Interviewer: An arginine sits on one of the target's helices, next to a glutamate and close to a sheet of hydrophobic residues. The target is a DUF1330 domain-containing protein from a Flavobacteriales bacterium, and the binder is a nanobody.

Target sequence: MKAFGIFDVLSIHDEEGMARYREQVVPVVERFGGRYVAVGGPLEPVEGAERPTFPVIIEFPDMDCARAWYGSAEYAELKDLRHRSAHTQAYFLQAII

Starting nanobody: QVQLVESGGGLVQPGGSLRLSCAASGFKLRDYLSSWVRQAPGEGFEWVSSIWGGLVMNDGDSAKGRFTTSRDDAKNTLYLQMSNLQPEDTGVYYCATQGPGRGGRAEISWGQGTQVTVSS

Backbone model:
């Protein structure tokens, strides 16, 4: 069953660090079977007071691929770079079908 | 000052080609999600393509295989290479940038647009 990485980039305090992250992260995500399916927008709020700031959605073949990516040595330095460069929130979501 | 300036639009016959440019000043395109968006007469906005870091995303519905998007970081310019243009490609083409942290929240900055007219 497919899995989704749901990220929201709330703010960036090191633009150069995030530029480096964005330049390098896509091949790493793809190596674990991930595929970007949404980045930013267009975003149309339809209800509720809380809204994502800059959502990013990555599709993986299954939850095991998503976990393998996030915990991989290949991602570890990029994950640290993102954490030092931006305030983000994230979770994995398993598809029901 | 932050600016996006599109150029390269014009009148072209069906089957023709155009290359649109969007020159950015006051910020680096590489720091943002950068997109081409078009609006046909009487229609809403249609996202054509986007670049985010090393990722190029194309709208597969409207322009399949005919448009190529690229970014030149040294020139701080976004390009749209359009080929085999058809009358339904007529419209105003905008570049747009989006990202968090610009003005506190994610904001979309728009250029003024460049007119593309595909007609006999």
């Amino acid at each position: 069953m497919k899995a989704f990485g749901i990220f929201d980039v709330l703010s960036i305090h090191d633009e150069e660090g995030m530029a480096r992250y964005r330049e390098q992260v896509v091949p790493v995500v793809e190596r674990f079977g991930g595929r970007y399916v949404a980045v930013g927008g267009p975003l149309e709020p339809v209800e509720g007071a809380e809204r994502p700031t800059f959502p990013v959605i990555i599709e993986f073949p299954d939850m095991d691929c998503a976990r393998a990516w996030y915990g991989s040595a290949e991602y570890a330095e990029l994950k640290d770079l993102r954490h030092r460069s931006a305030h983000t929130q994230a979770y994995f979501l398993q598809a029901i079908i | 000052q932050v600016q996006l300036v599109e150029s390269g639009g014009g009148l072209v016959q069906p089957g023709g080609s155009l290359r649109l440019s969007c020159a950015a000043s006051g910020f680096k395109l590489r720091d943002y999600l950068s997109s081409w968006v078009r609006q046909a007469p009487g229609e809403g906005f249609e996202w054509v393509s986007s670049i985010w870091g090393g990722l190029v995303m194309n709208d597969g519905d409207s322009a399949k295989g005919r448009f190529t998007t690229s970014r030149d970081d040294a020139k701080n310019t976004l390009y749209l290479q359009m080929s085999n243009l058809q009358p339904e490609d007529t419209g105003v083409y905008y570049c747009a940038t989006q990202g968090p942290g610009r003005g506190g929240r994610a904001e979309i900055s728009w250029g003024q647009g460049t007119q593309v007219t595909v007609s006999s």

How should I read your answers?

Designer: Every structure and every change in binding is computed, not measured. That arginine is Arg22, with numbering sequential along each chain rather than by an antibody scheme. Mutated residues are always the nanobody's, and the partners they touch are the target's. Each mutant is compared with the parent, the best design so far.

Interviewer: Take R30L, D31H, L33N and L55P. In CDR1, Arg30 pairs with Glu23, Asp31 with Arg22, and Leu33 rests on Val39 and Phe54. In CDR2, Leu55 meets Val26 and Tyr36. Keep or toss?

Designer: Toss; predicted binding worsens sharply, and no reliable pose emerges. Giving up salt bridges and hydrophobic contacts together is probably too much, though no single mutation can be blamed.

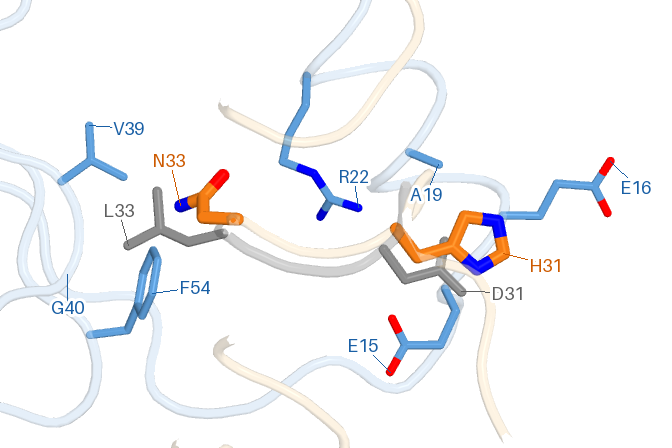
D31H and L33N laid onto the parent's pose near Glu15, Arg22, Val39 and Phe54, with old side chains gray, new ones orange and target residues blue. Each close-up shows one of several predicted models, with close polar atoms joined by dashes; the description keeps to bonds found in a majority of the models.

Interviewer: Leu55 lies against Val26 and Tyr36, while Gly99 in CDR3 grazes Phe54. Would you keep the L55F, G99N mutant or drop it?

Designer: Drop it; modelled binding suffers badly, and the nanobody's placement becomes uncertain. The ring may not fit leucine's space, or CDR3 may need glycine's flexibility.

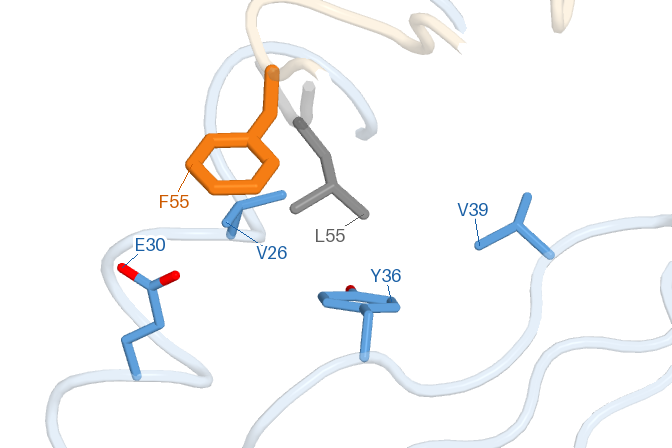
L55F laid onto the parent's pose beside Val26, Tyr36 and Val39.

Interviewer: Asp31 pairs with Arg22 but sits near the like-charged Glu15. Gly101 has no steady partner. What do D31H and G101S do to affinity?

Designer: They raise predicted affinity, so this becomes the parent. His31 gives up the salt bridge, keeps a backbone hydrogen bond with Arg22, and hydrogen-bonds to Glu15 and Glu16. Ser101 brushes Ser11 and Ile12. Replacing a repelled carboxylate with a hydrogen-bond donor plausibly suits this acidic patch, although serine may share the credit.

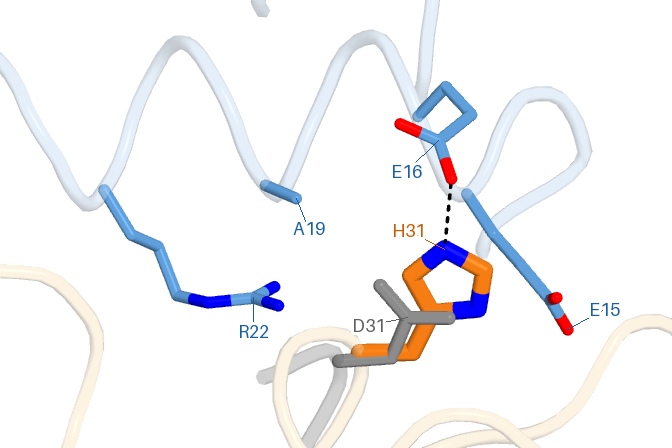
D31H beside Glu15, Glu16 and Arg22.

Interviewer: Lys28 pairs with Glu16, and Gln98 lies on Gly40 and Phe54 while bonding to the Gly41 backbone. Ser101 brushes Ser11 and Ile12, and Arg102 holds His13. Are K28G, Q98G, S101D and R102I likely to strengthen binding?

Designer: No, they probably weaken it greatly. Gly28 loses contact, and the other replacements only skim the target. The nanobody's His31 also loses its bonds to the glutamates, and its Trp47 leaves Pro42. Removing several polar anchors seems to loosen the wider interface.

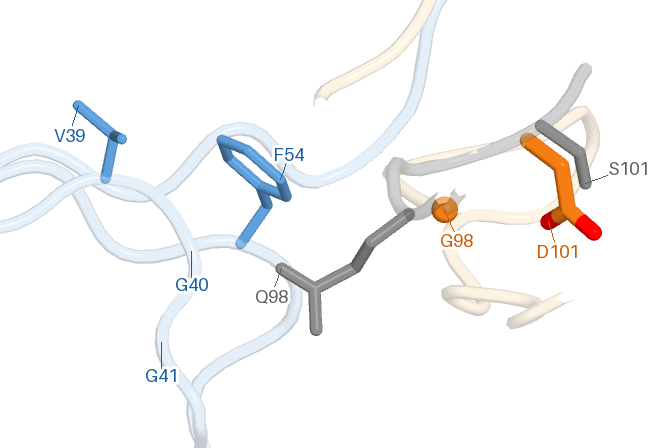
Q98G and S101D, with Val39, Gly40, Gly41 and Phe54 of the target.

Interviewer: Arg30 now bridges Glu16 and Glu23, and Arg102 rests on His13 and bonds to its backbone. R30S with R102K: keep or toss?

Designer: Toss; computed binding worsens. Ser30 retains only the backbone hydrogen bond with Arg22, and Lys102 finds no steady partner. The nanobody's Arg71 picks up Glu23, apparently without making up for the losses.

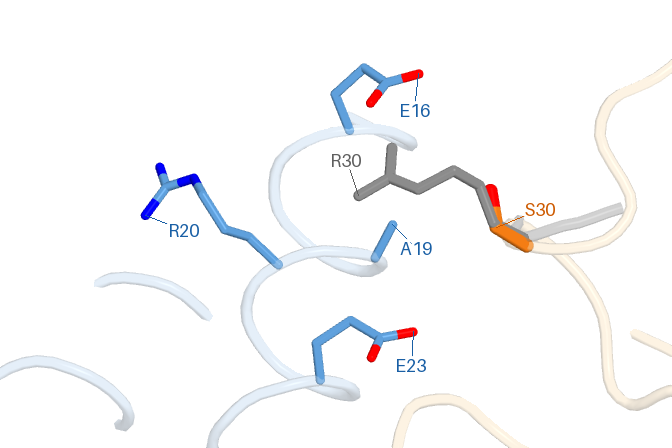
R30S near Glu16 and Glu23.

Interviewer: Gly53 skims Arg22 and Glu23, and Arg102 holds His13. Gly104 brushes Leu10, Ser11 and Thr53, while Arg105 sits near the like-charged Arg51. Would you keep G53H, R102S, G104S and R105Q?

Designer: Drop them; predicted binding suffers heavily, with no dependable pose. Easing a repulsion sounds helpful, but this also replaces two glycines, which may be needed where the loops turn or space is tight.

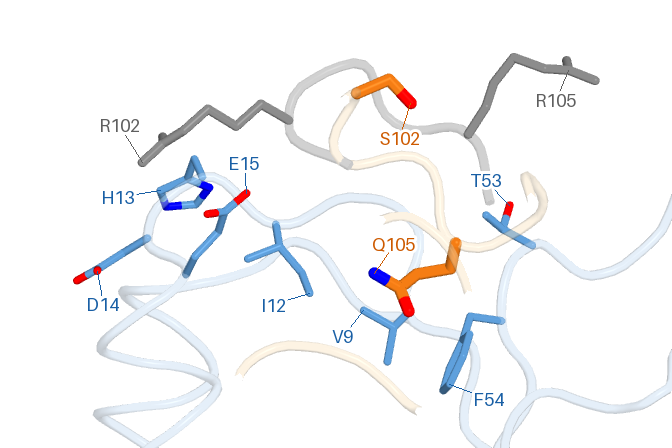
R105Q and R102S laid onto the parent's pose near Ile12, His13, Thr53 and Phe54.

Interviewer: Gly54 in CDR2 makes a backbone-to-backbone hydrogen bond with Arg22. What does G54S do to affinity?

Designer: It raises it in the prediction, and this is the new parent. Ser54 preserves that bond and also settles against Glu23. A small polar side chain seems to fill spare room beside the helix without disturbing the backbone.

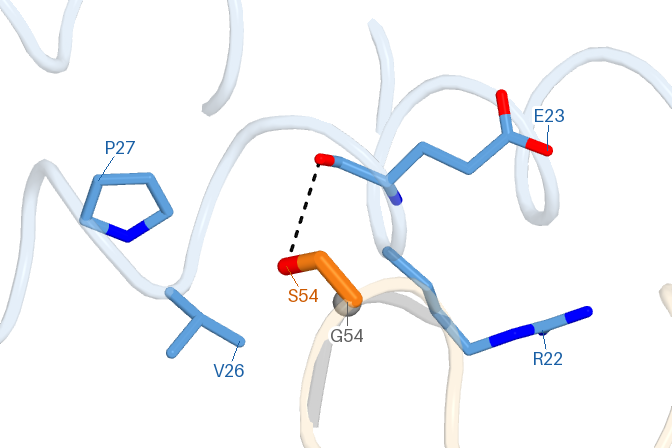
G54S beside Arg22, Glu23 and Val26.

Interviewer: Trp52 spans Arg22, Tyr36, Val39, Phe54 and Val56. Gly99 and Gly104 touch lightly, and Ala106 rests on Thr53 and Phe54. Are W52M, G99M, G104I and A106T likely to strengthen binding?

Designer: No, they are expected to weaken it greatly, and the nanobody docks differently. Met52 moves over to Val9, Ser11, Ile12 and Phe54, and Ile104 meets Gln89. Met99 has no steady contact, and Thr106 very little. The broad tryptophan ring may be what fixes the original orientation, but it isn't changed alone.

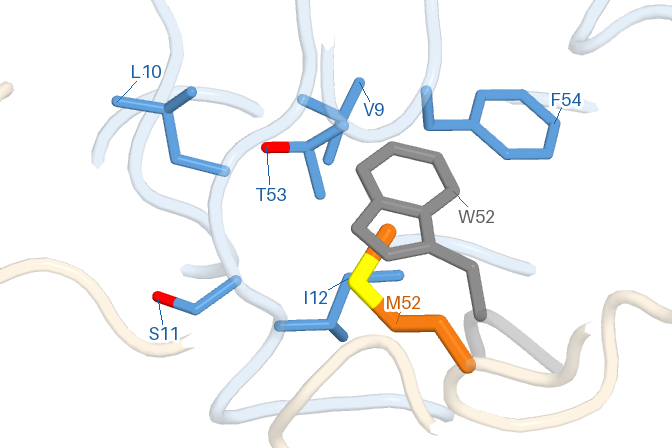
W52M, with the old binder laid onto the new pose, near Val9, Ser11, Ile12 and Phe54.

Interviewer: Arg30 still bridges Glu16 and Glu23. R30S by itself: keep or toss?

Designer: Toss; predicted binding worsens. The backbone bond with Arg22 survives, but the salt bridges go. The nanobody's Arg71 again takes up Glu23, and its Arg105 nears the target's Arg51. This isolates position 30 and suggests that the glutamates favor a long, positive side chain there.

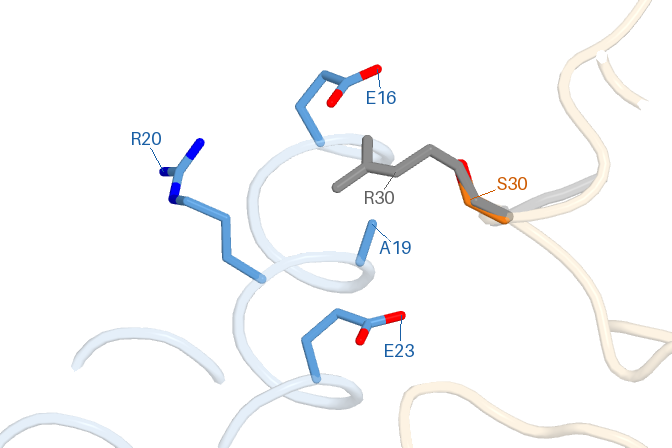
R30S with Glu16, Arg20 and Glu23.

Interviewer: Tyr32 in CDR1 only grazes Arg22. Would you keep the Y32N mutant?

Designer: Drop it; modelled binding suffers. Asn32 grazes Arg22 just the same, yet the nanobody's Arg102 loses His13. The local contacts don't explain this, though the ring might brace the binder's own loops.

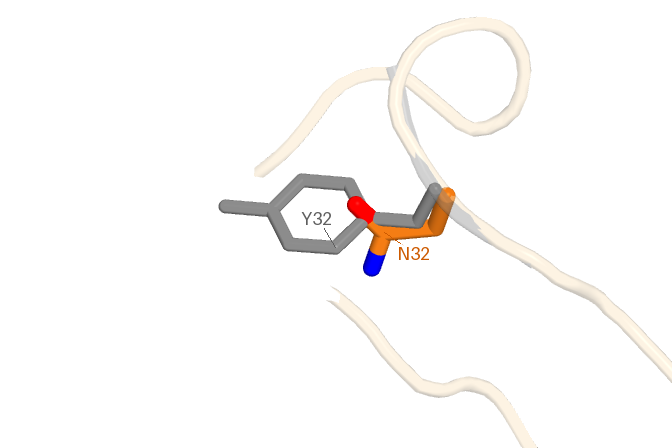
Y32N, with no target residue close enough to be drawn.

Interviewer: Pro100 in CDR3 sits on Val9, Ile12 and Phe54. What does P100L do to affinity?

Designer: It reduces predicted affinity. Leu100 keeps Val9 and Ile12 and adds Ser11 and Thr53, but leaves Phe54. Elsewhere in the loop, Gln98 stops resting on Gly41 and Arg102 loses His13. Leucine is suitably hydrophobic, but its length may push CDR3 out of place.

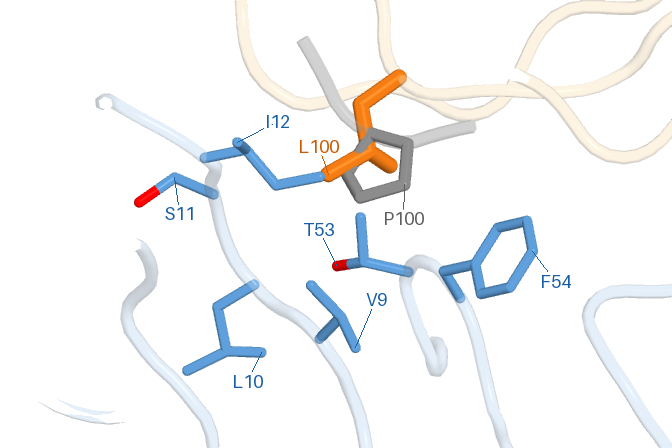
P100L among Val9, Ser11, Ile12, Thr53 and Phe54.

Interviewer: Tyr32 grazes Arg22, while Leu33, Trp52 and Leu55 cover the patch around Val26, Tyr36, Val39 and Phe54. Are Y32F, L33Y, W52F and L55G likely to strengthen binding?

Designer: No, they probably weaken it severely, and no credible pose remains. Enlarging one side chain while shrinking two others presumably spoils the fit of this hydrophobic cluster.

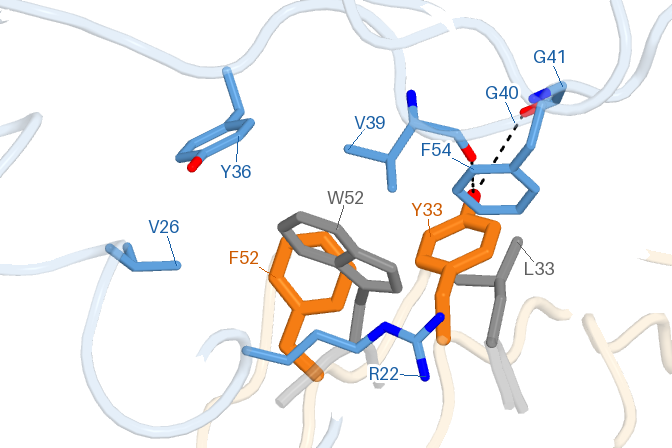
L33Y and W52F near Arg22, Tyr36, Val39 and Phe54.

Interviewer: His31 leans on Glu15 and bonds to Glu16. Tyr32 and Gly99 skim Arg22 and Phe54 respectively, and Ile108 rests on Pro42. H31D, Y32F, G99P and I108L: keep or toss?

Designer: Toss; computed binding is far worse. Asp31 regains the Arg22 salt bridge along with the repulsion from Glu15. Phe32 and Leu108 lose contact. Pro99 still skims Phe54, but neighboring Pro100 slips off Val9 and Phe54. Both the restored negative charge and a stiffer CDR3 could contribute.

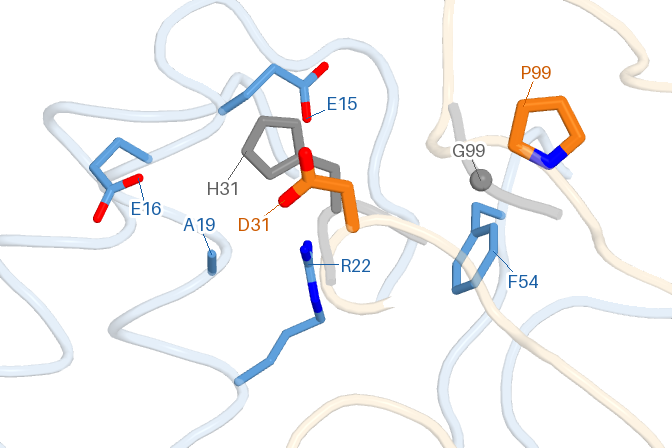
H31D and G99P, with Glu15, Glu16, Arg22 and Phe54.

Interviewer: Leu33 lies on Val39, Gly40 and Phe54. Would you keep L33W or drop it?

Designer: Drop it; predicted binding suffers badly. Trp33 bonds to the Val39 backbone and covers Gly41, Pro42 and Phe54, but the nanobody's Gln98 loses its hold on Gly40 and Gly41, hydrogen bond included. The large ring appears to gain its contacts by displacing a useful neighbor.

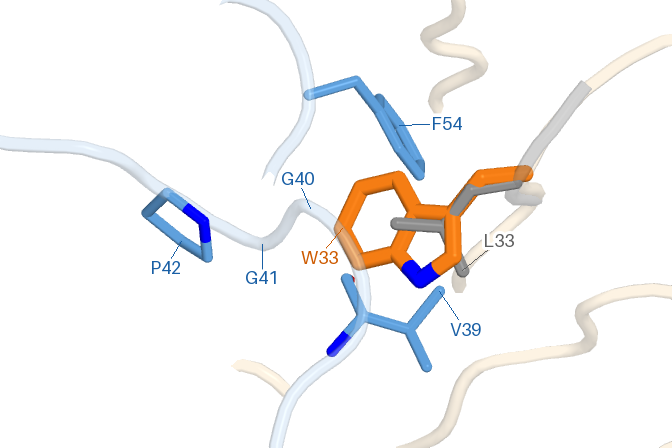
L33W against Val39, Gly41, Pro42 and Phe54.

Interviewer: Gly53 skims Arg22 and Glu23, and Leu55 sits on Val26 and Tyr36. What do G53S and L55I do to affinity?

Designer: They reduce modelled affinity sharply. Ile55 keeps the same partners, and Ser53 bonds to the backbones of Arg22 and Glu23. However, the nanobody's Ser54 loses both its Arg22 bond and its Glu23 contact, and Gln98 leaves Gly40. Either the added serine or isoleucine's branching could be shifting CDR2.

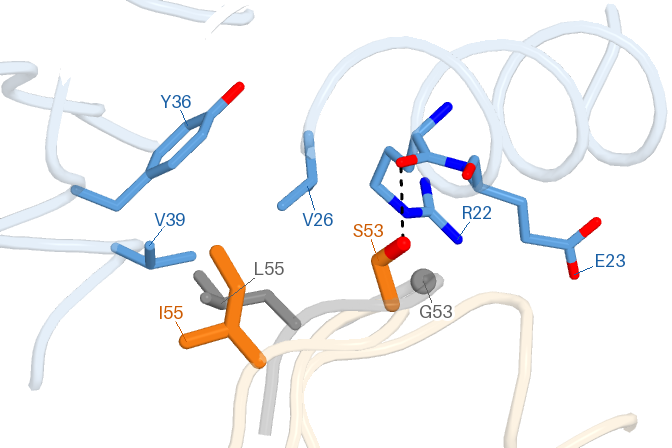
L55I and G53S near Arg22, Glu23, Val26 and Tyr36.

Interviewer: In CDR3, Pro100 sits on Val9, Ile12 and Phe54, and Arg102 holds His13. Arg105 has no steady partner, and Ala106 rests on Thr53 and Phe54. Are P100V, R102K, R105T and A106S likely to strengthen binding?

Designer: Yes, the prediction improves, making this the parent. Val100 keeps proline's partners and adds Ser11. Lys102 rests on His13 without the hydrogen bond, Ser106 stays on Thr53, and Thr105 brushes it, though Gln98 leaves Gly40. Compact valine may fit where leucine doesn't, and removing Arg105 may avoid repulsion from the target's Arg51. Neither idea is tested separately.

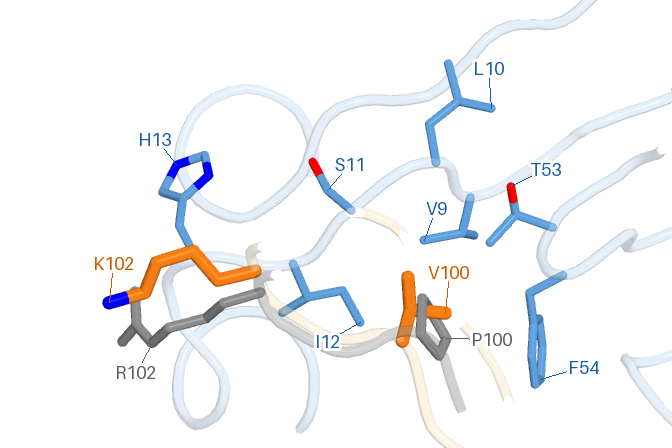
P100V and R102K near Val9, Ser11, Ile12, His13 and Phe54.

Interviewer: Gly53 still just skims Arg22 and Glu23. G53K: keep or toss?

Designer: Toss; predicted binding worsens greatly, and no trustworthy pose forms. Lysine might seem a match for Glu23, but Arg22 is equally at hand. Since the histidine and serine mutants also fare badly, this position probably needs glycine's small size or backbone freedom.

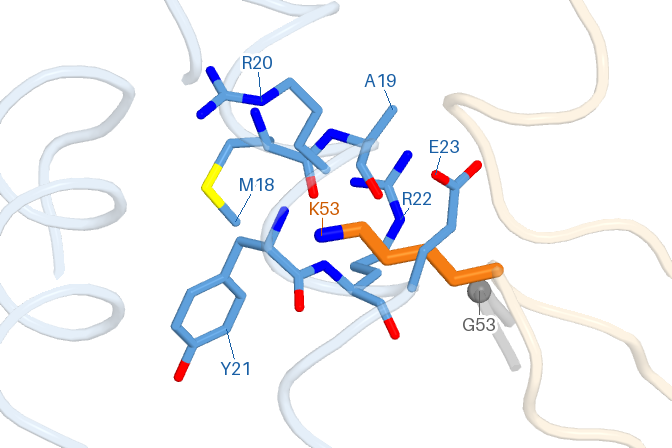
G53K laid onto the parent's pose near Ala19, Arg22 and Glu23.

Interviewer: Which design comes out best overall?

Designer: The one carrying D31H, G54S, P100V, G101S, R102K, R105T and A106S. Its interface is confidently modelled, and its predicted binding is far better than the start's.

Final sequence: QVQLVESGGGLVQPGGSLRLSCAASGFKLRHYLSSWVRQAPGEGFEWVSSIWGSLVMNDGDSAKGRFTTSRDDAKNTLYLQMSNLQPEDTGVYYCATQGVSKGGTSEISWGQGTQVTVSS

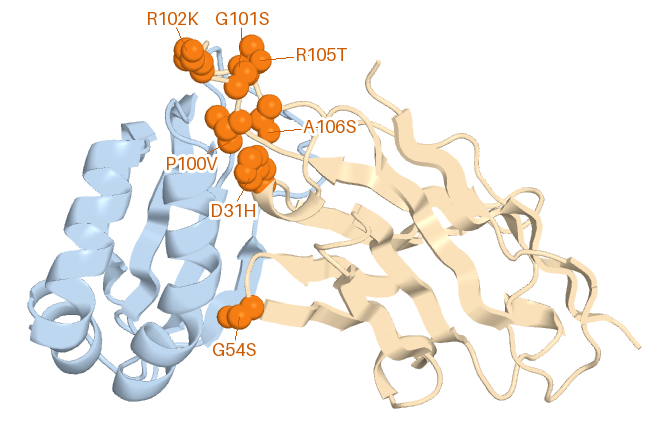
The final complex, with the target pale blue, the binder pale orange and side chains that differ from the start as orange spheres.

Interviewer: So what does this target want from a binder?

Designer: The predictions favor positive or hydrogen-bonding side chains facing its Glu15, Glu16 and Glu23, supplied here by Lys28, Arg30 and His31. Its Arg22 is held through backbone hydrogen bonds from positions 30, 31 and 54, with a small serine preferred over glycine at 54.

The surface around the target's Val26, Tyr36, Val39 and Phe54 suits closely fitted hydrophobic residues: Leu33, Trp52, Leu55 and Met57. Its Gly41 takes a hydrogen bond from Gln98, and its Pro42 is covered by Trp47 and Ile108. Along its Val9 to His13 stretch, the favored loop has a compact Val100, a backbone bond from Ser101 to Ile12, and Lys102 against His13.

The predictions argue against replacing Gly53, removing the charge at 30, trading Tyr32 for a small polar residue, or adding too much bulk at 33 or 100. Less directly, they disfavor an acid at 31 and changes to Trp52, Leu55 or Gly99. Above all, they discourage new contacts that come at the cost of a neighbor's.